A nanobody against PurS

The target is phosphoribosylformylglycinamidine synthase subunit PurS from Verrucomicrobiota.

Target sequence: MKFHVVVRPKAAVLDPQGAAVQEAMQHLGMPEVRSVRIGKYLEIEVEGDEAEFEPRLHQLCRDLLSNPVIEDYELRNAEAQGA

Starting nanobody, numbered sequentially along the chain: QVQLVESGGGLVQPGGSLRLSCAASGFLSDDYIHSWVRQAPGEGFEWVSSIYRRDYRYDGDSAKGRFTTSRDDAKNTLYLQMSNLQPEDTGVYYCATLDVRSILNQFTSWGQGTQVTVSS

This is the structural model for those sequences.
């Protein structure tokens, strides 16, 4: 099974990498850039086809792949087996 | 392993001010984001503010215009200056660190917390 996880900083939370990219973009010719926010995108392949993989991945998203104090995550099954 | 100790909490009337301190056992580092996080009774953790190096300060919605984060490298201490405190600001305030070099944004060190109570 294949899953995608997107992890983004919560609104207004400090993102120094985003701020640095914003400054670089402004310096390189886009002074109109008002905000850059950087997240993480994970492609996860799990061997097998078990229904319990999704709740186990949600737990890992909460406990490892994101920090719930400062981040939000989204977990999707990317290889939906055709209905 | 960095040890963090918060202090400066107490009981204050609405509209009052407090300054919280977070003493670090080692150097404050430019490789870490230093954050203030709070927890009201029975609630989850709420991010309050962060400082990265000396020049990047970010405030959560609840802190904007009222709280100021700073650092004193000579004393290895972080500060949270709080003004115009309201009962909704009551909770335990923690300092926490996050290594900007890490791929995962987990807090690696936490203090034990200091209680702030805003009540008439």
């Amino acid at each position: 099974m294949k899953f995608h996880v997107v992890v983004r900083p919560k609104a207004a939370v400090l993102d120094p990498q985003g701020a640095a990219v914003q400054e670089a973009m402004q310096h390189l010719g886009m002074p109109e850039v008002r905000s850059v926010r950087i997240g993480k995108y994970l492609e996860i392949e799990v061997e097998g086809d078990e229904a319990e993989f999704e709740p186990r991945l949600h737990q890992l998203c909460r406990d490892l792949l994101s920090n719930p104090v400062i981040e939000d995550y989204e977990l999707r099954n990317a290889e939906a087996q055709g209905a | 392993q960095v040890q963090l100790v918060e202090s400066g909490g107490g009981l204050v009337q609405p509209g009052g001010s407090l300054r919280l301190s977070c003493a670090a056992s080692g150097f404050l580092s430019d490789d870490y984001i230093h954050s203030w996080v709070r927890q009201a009774p029975g609630e989850g953790f709420e991010w309050v503010s962060s400082i990265y190096r000396r020049d990047y300060r970010y405030d959560g919605d609840s802190a904007k215009g009222r709280f100021t984060t700073s650092r004193d490298d000579a004393k290895n201490t972080l500060y949270l200056q709080m003004s115009n405190l309201q009962p909704e600001d009551t909770g335990v305030y923690y300092c926490a660190t996050l290594d900007v070099r890490s791929i995962l944004n987990q807090f690696t060190s936490w203090g034990q917390g200091t209680q702030v109570t805003v009540s008439s």

All structures and binding outcomes here are computed predictions, and none has been measured.

1. What the CDR3 substitutions I103Q and Q106T do to predicted binding is weaken it. Neither this variant nor the starting design can be placed reliably on the target, so contacts offer no explanation. The starting design remains the template, the best design so far.

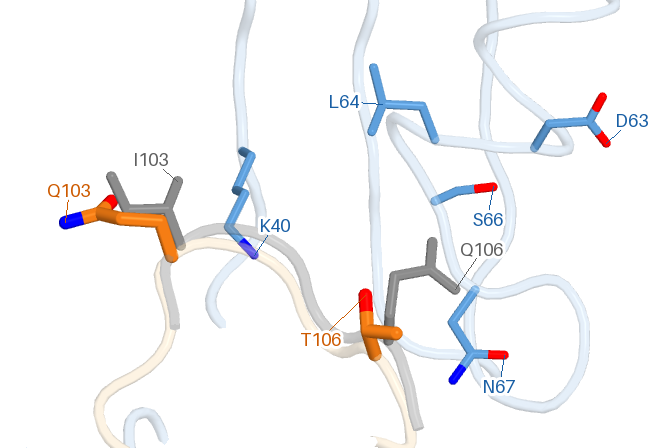
Binder substitutions Q106T and I103Q near target Lys40, Leu64 and Ser66, with old side chains gray, new ones orange and target residues blue. The close-ups each come from a single predicted structure, whose polar contacts are dashed; only those that persist from model to model count as bonds in the text.

2. It seems from the prediction that the R57K variant binds about as strongly as the template. This CDR2 substitution keeps the positive charge, and the binding mode stays uncertain. Arg57 is retained.

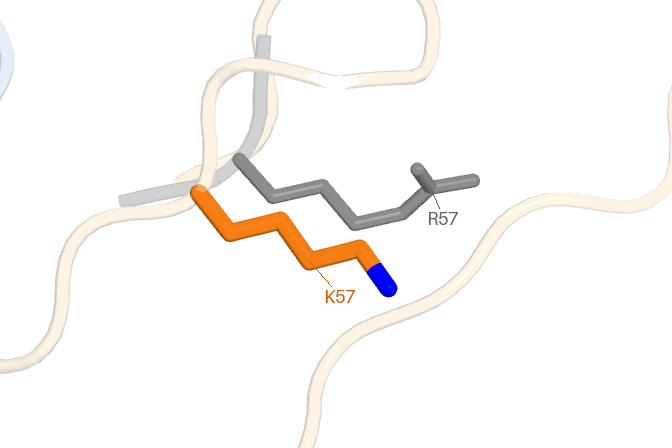
Binder substitution R57K, with no target residue near enough to draw.

3. For the variant with Y58D in CDR2 and F107D in CDR3, the modelled interface binds worse. Two aromatic rings become carboxylates, but with no dependable pose we cannot tell which matters. Both substitutions are dropped.

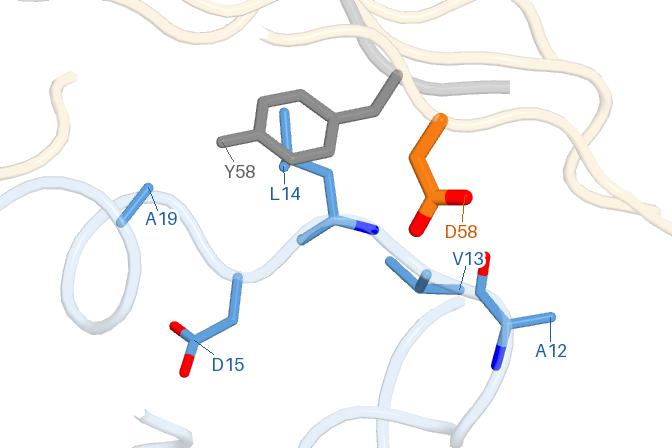
Binder substitution Y58D near target Ala12, Leu14 and Asp15.

4. With Y58V in place, the binder is predicted to outbind the template. A credible pose emerges, with Val58 resting against Ala12 and Leu14 in a target loop. A compact, uncharged side chain may fit there more easily than tyrosine's ring. This variant becomes the template.

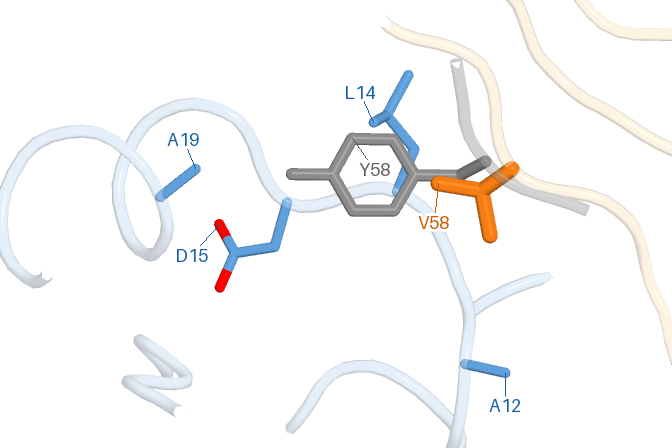
Binder substitution Y58V beside target Ala12 and Leu14.

5. The S50Q variant is predicted to bind more avidly than the template. In CDR2, Ser50 simply lies against target Leu14, whereas the longer Gln50 also hydrogen-bonds to that residue's backbone. The bond apparently outweighs the loss of binder Tyr56's contacts with target Leu14, Pro16 and Ala19. Gln50 is carried forward.

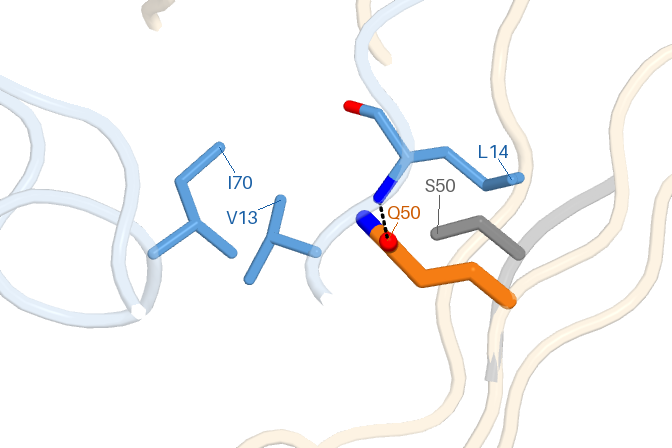
Binder substitution S50Q with target Val13, Leu14 and Ile70.

6. Together, V58S, L98Q, L104M and Q106L strengthen predicted binding. Ser58 keeps valine's contact with target Leu14 and adds a hydrogen bond to the Ala12 backbone. In CDR3, position 98 only grazes target Ile70 before and after, while position 104 shifts from Leu64 to Leu65 in a target helix. Leu106 trades glutamine's hydrogen bonds to the backbone of target Leu64 and Ser66 for nonpolar contact with Leu64. Binder Ile103 also loses its backbone hydrogen bond to target Lys40. No single substitution can be credited, and all four enter the template.

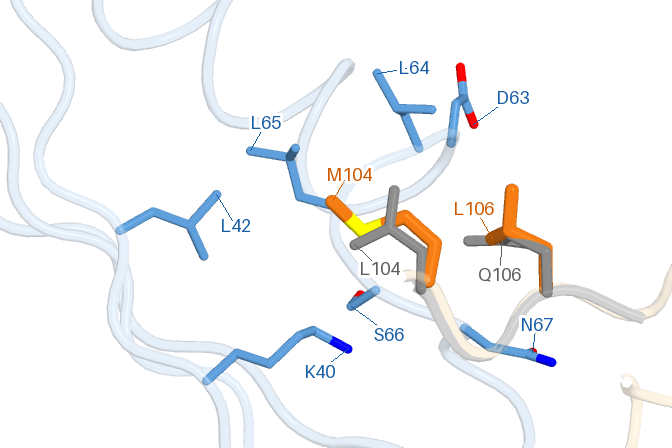
Binder substitutions Q106L and L104M near target Leu64, Leu65 and Ser66.

7. It seems that the N105Y variant binds less strongly than the template in the model. Asn105, in CDR3, lies against Glu71 on a target strand and hydrogen-bonds to it. Tyrosine loses both interactions, keeping only the bond from its own backbone to target Asn67. Binder Ile103 regains its bond to target Lys40, but that apparently cannot replace a small amide paired with a carboxylate. Asn105 stays.

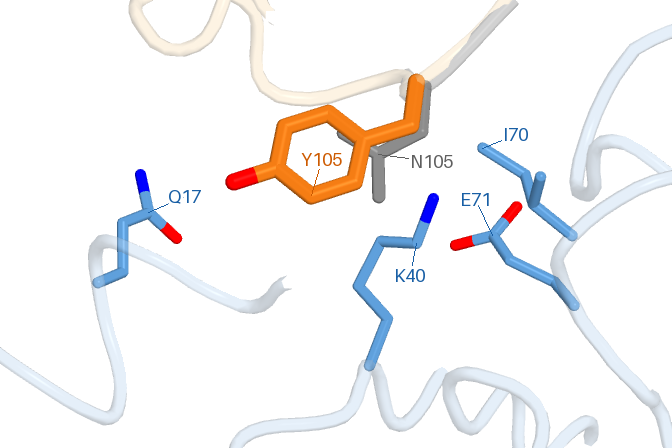
Binder substitution N105Y near target Ile70 and Glu71.

8. For the variant with Y52K and I103F, the predicted interface binds far worse. In the template, CDR2's Tyr52 sits against target Pro16 and Ile103 brushes target Lys40; the variant has no trustworthy pose. A charge beside the proline or a bulky ring at 103 could be responsible. Neither is kept.

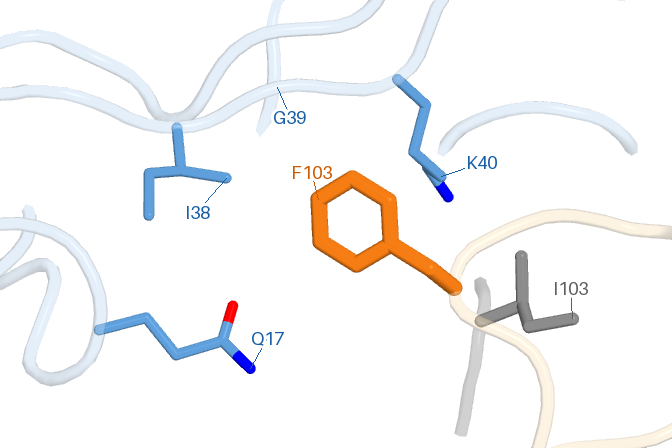
Binder substitution I103F near target Gln17, Ile38 and Lys40.

9. With I33L in place, the binder is expected to match the template. Both isomers at this CDR1 position contact target Leu14 and Pro16, so the exact branching seems unimportant. Binder Val100 gains contact with Pro16 to no evident benefit, and Ile33 remains.

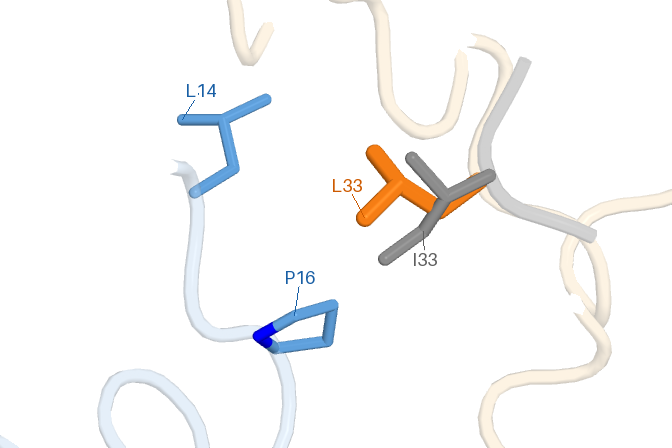
Binder substitution I33L beside target Leu14 and Pro16.

10. The V100T variant is predicted to bind about as well as the template. Valine and threonine have similar shapes, and both only skim target Pro16 and Gln17 from CDR3, which probably leaves the new hydroxyl little to do. The template is unchanged.

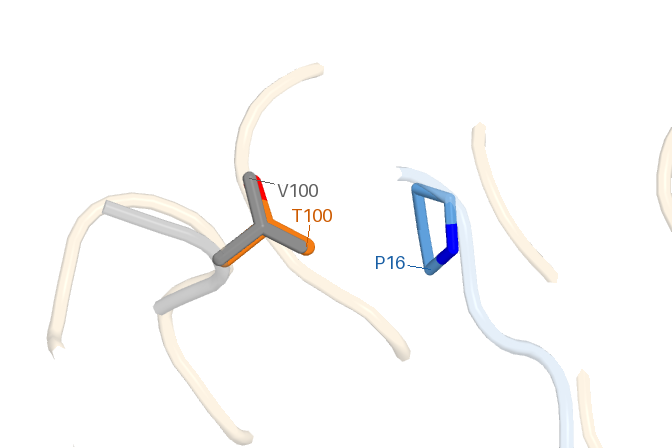
Binder substitution V100T near target Pro16.

11. What I103E and F107T do to predicted binding is weaken it greatly. The variant cannot be docked with confidence. Ile103 has only slight contact with target Lys40, while Phe107 nestles against Asn67, Val69 and Ile70 in a target loop. Losing the ring is thus the likelier cause, though this pair does not isolate it. Both are discarded.

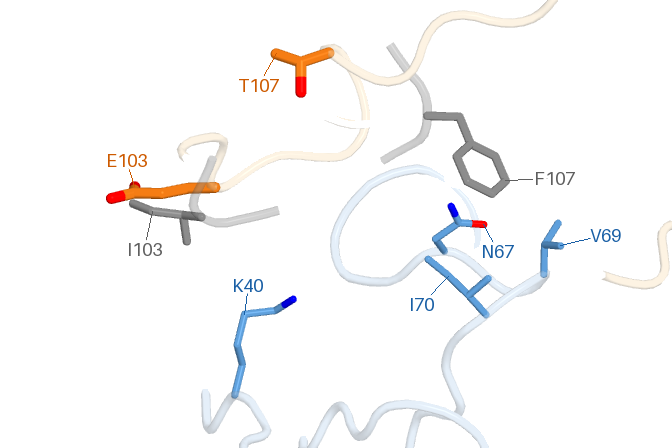
Binder substitutions F107T and I103E, laid onto the template's pose, with target Lys40, Asn67, Val69 and Ile70.

12. The variant with Y52M and V100T seems, by prediction, to bind more strongly than the template. Met52 preserves tyrosine's contact with target Pro16, and Thr100 now settles against that proline too. Binder Tyr56 regains Pro16 and hydrogen-bonds to the backbone of target Asp15. Since V100T alone made little difference, flexible, nonpolar methionine may be letting its neighbours close in, perhaps with threonine's help. Both join the template.

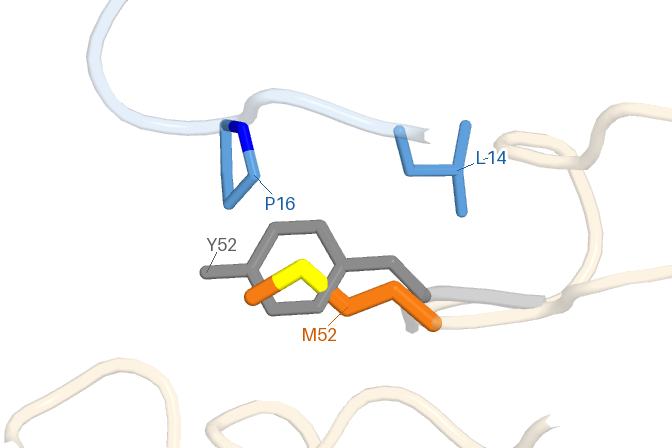
Binder substitution Y52M beside target Leu14 and Pro16.

13. For the F107S variant, the computed interface binds far worse. No reliable pose survives this single substitution, which isolates the importance of Phe107. Serine is presumably too small and polar to cover target Asn67, Val69 and Ile70, so the template keeps phenylalanine.

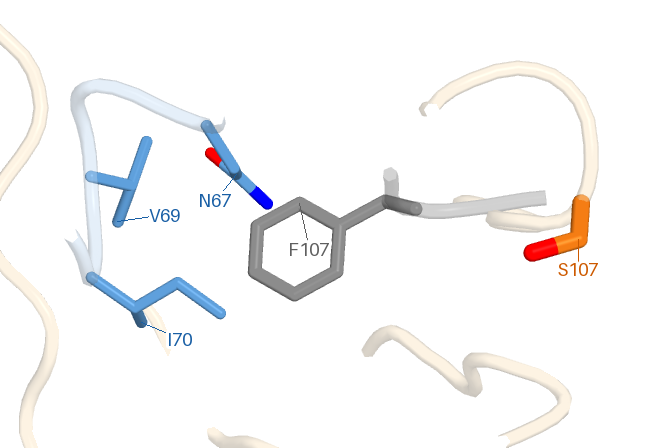
Binder substitution F107S, laid onto the template's pose, with target Asn67, Val69 and Ile70.

14. With M104L in place, the binder appears to match the template in predicted strength. This reversion moves the contact from target Leu65 back to Leu64. Either hydrophobic side chain seems to serve, suggesting that L104M contributed little in variant 6. Met104 stays.

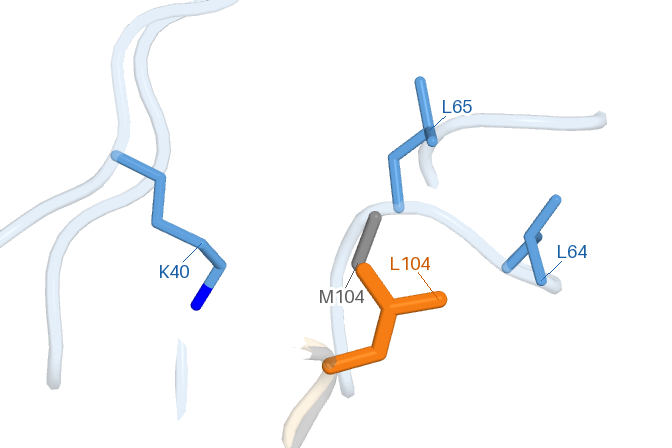
Binder substitution M104L with target Lys40, Leu64 and Leu65.

15. The F107E variant is predicted to bind far less avidly than the template. Its placement on the target becomes uncertain. Glutamate reaches farther than serine, but burying a charge against target Val69 and Ile70, where the ring sat, would be costly. Phe107 is retained.

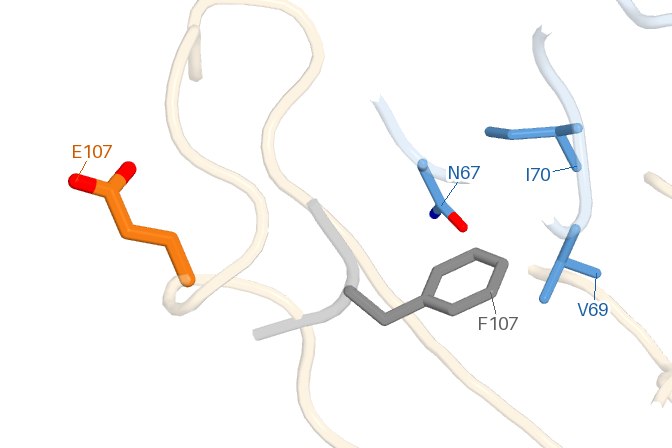
Binder substitution F107E, laid onto the template's pose, with target Asn67, Val69 and Ile70.

16. What I51G does to predicted binding is weaken it sharply. Either residue makes only marginal contact with target Leu14, but elsewhere binder Tyr56 loses its bond to the target Asp15 backbone and Thr100 loses its packing against Pro16. Isoleucine here usually faces the nanobody's core, so glycine may loosen CDR2 and its surroundings. Ile51 stays.

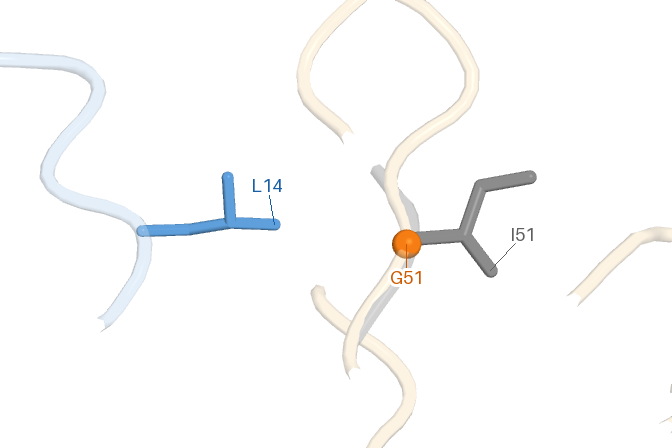
Binder substitution I51G near target Leu14.

17. It seems that the F107Q variant binds far less strongly than the template in the model. Again the pose is unresolved, with nothing to show for the ring's former contacts with target Asn67, Val69 and Ile70. Glutamine is neutral, so charge alone cannot explain the results at 107; the common thread is loss of a large hydrophobic surface. The substitution is dropped.

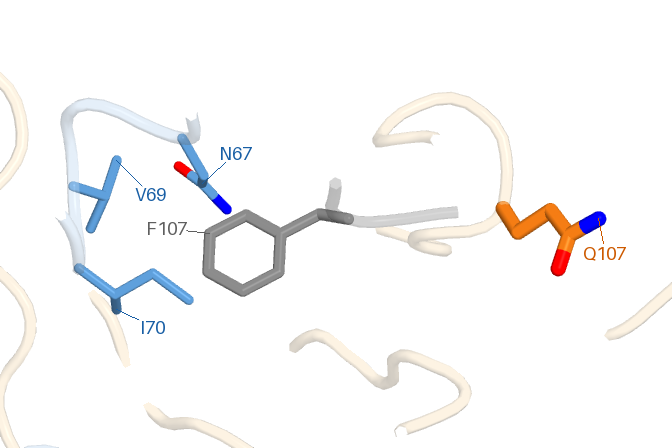
Binder substitution F107Q, laid onto the template's pose, with target Asn67, Val69 and Ile70.

The best design overall is variant 12, which carries S50Q, Y52M, Y58S, L98Q, V100T, L104M and Q106L. It is predicted to bind far better than the starting design, with moderate confidence in the interface.

Final sequence: QVQLVESGGGLVQPGGSLRLSCAASGFLSDDYIHSWVRQAPGEGFEWVSQIMRRDYRSDGDSAKGRFTTSRDDAKNTLYLQMSNLQPEDTGVYYCATQDTRSIMNLFTSWGQGTQVTVSS

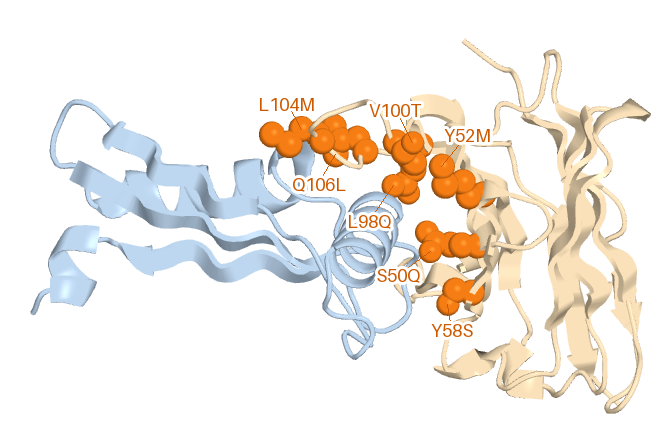
The final complex, with the target pale blue, the binder pale orange and side chains that differ from the start as orange spheres.

The predictions favor a binder that holds two stretches of PurS. Along target Ala12 to Pro16, they favor polar groups that reach the backbone, supplied by binder Gln50, Tyr56 and Ser58. Uncharged side chains at binder positions 33, 52 and 100 gather around target Pro16, and Ile51 appears to brace the arrangement.

Along target Leu64 to Glu71, they favor phenylalanine at binder 107 over the Val69 and Ile70 patch, and asparagine at 105 to hydrogen-bond with Glu71. Hydrophobic residues at binder 104 and 106 meet the target's helical leucines. Framework residues Val37 and Trp47, never varied, also contact target Val69, with Trp47 bridging both stretches.

Conservative swaps at binder 33, 57, 100 and 104 look tolerable. The predictions argue against polar or charged residues at 107, glycine at 51, and tyrosine at 58 or 105. Lysine at 52 and the replacements at 103 warrant caution, though they were tried only alongside other substitutions.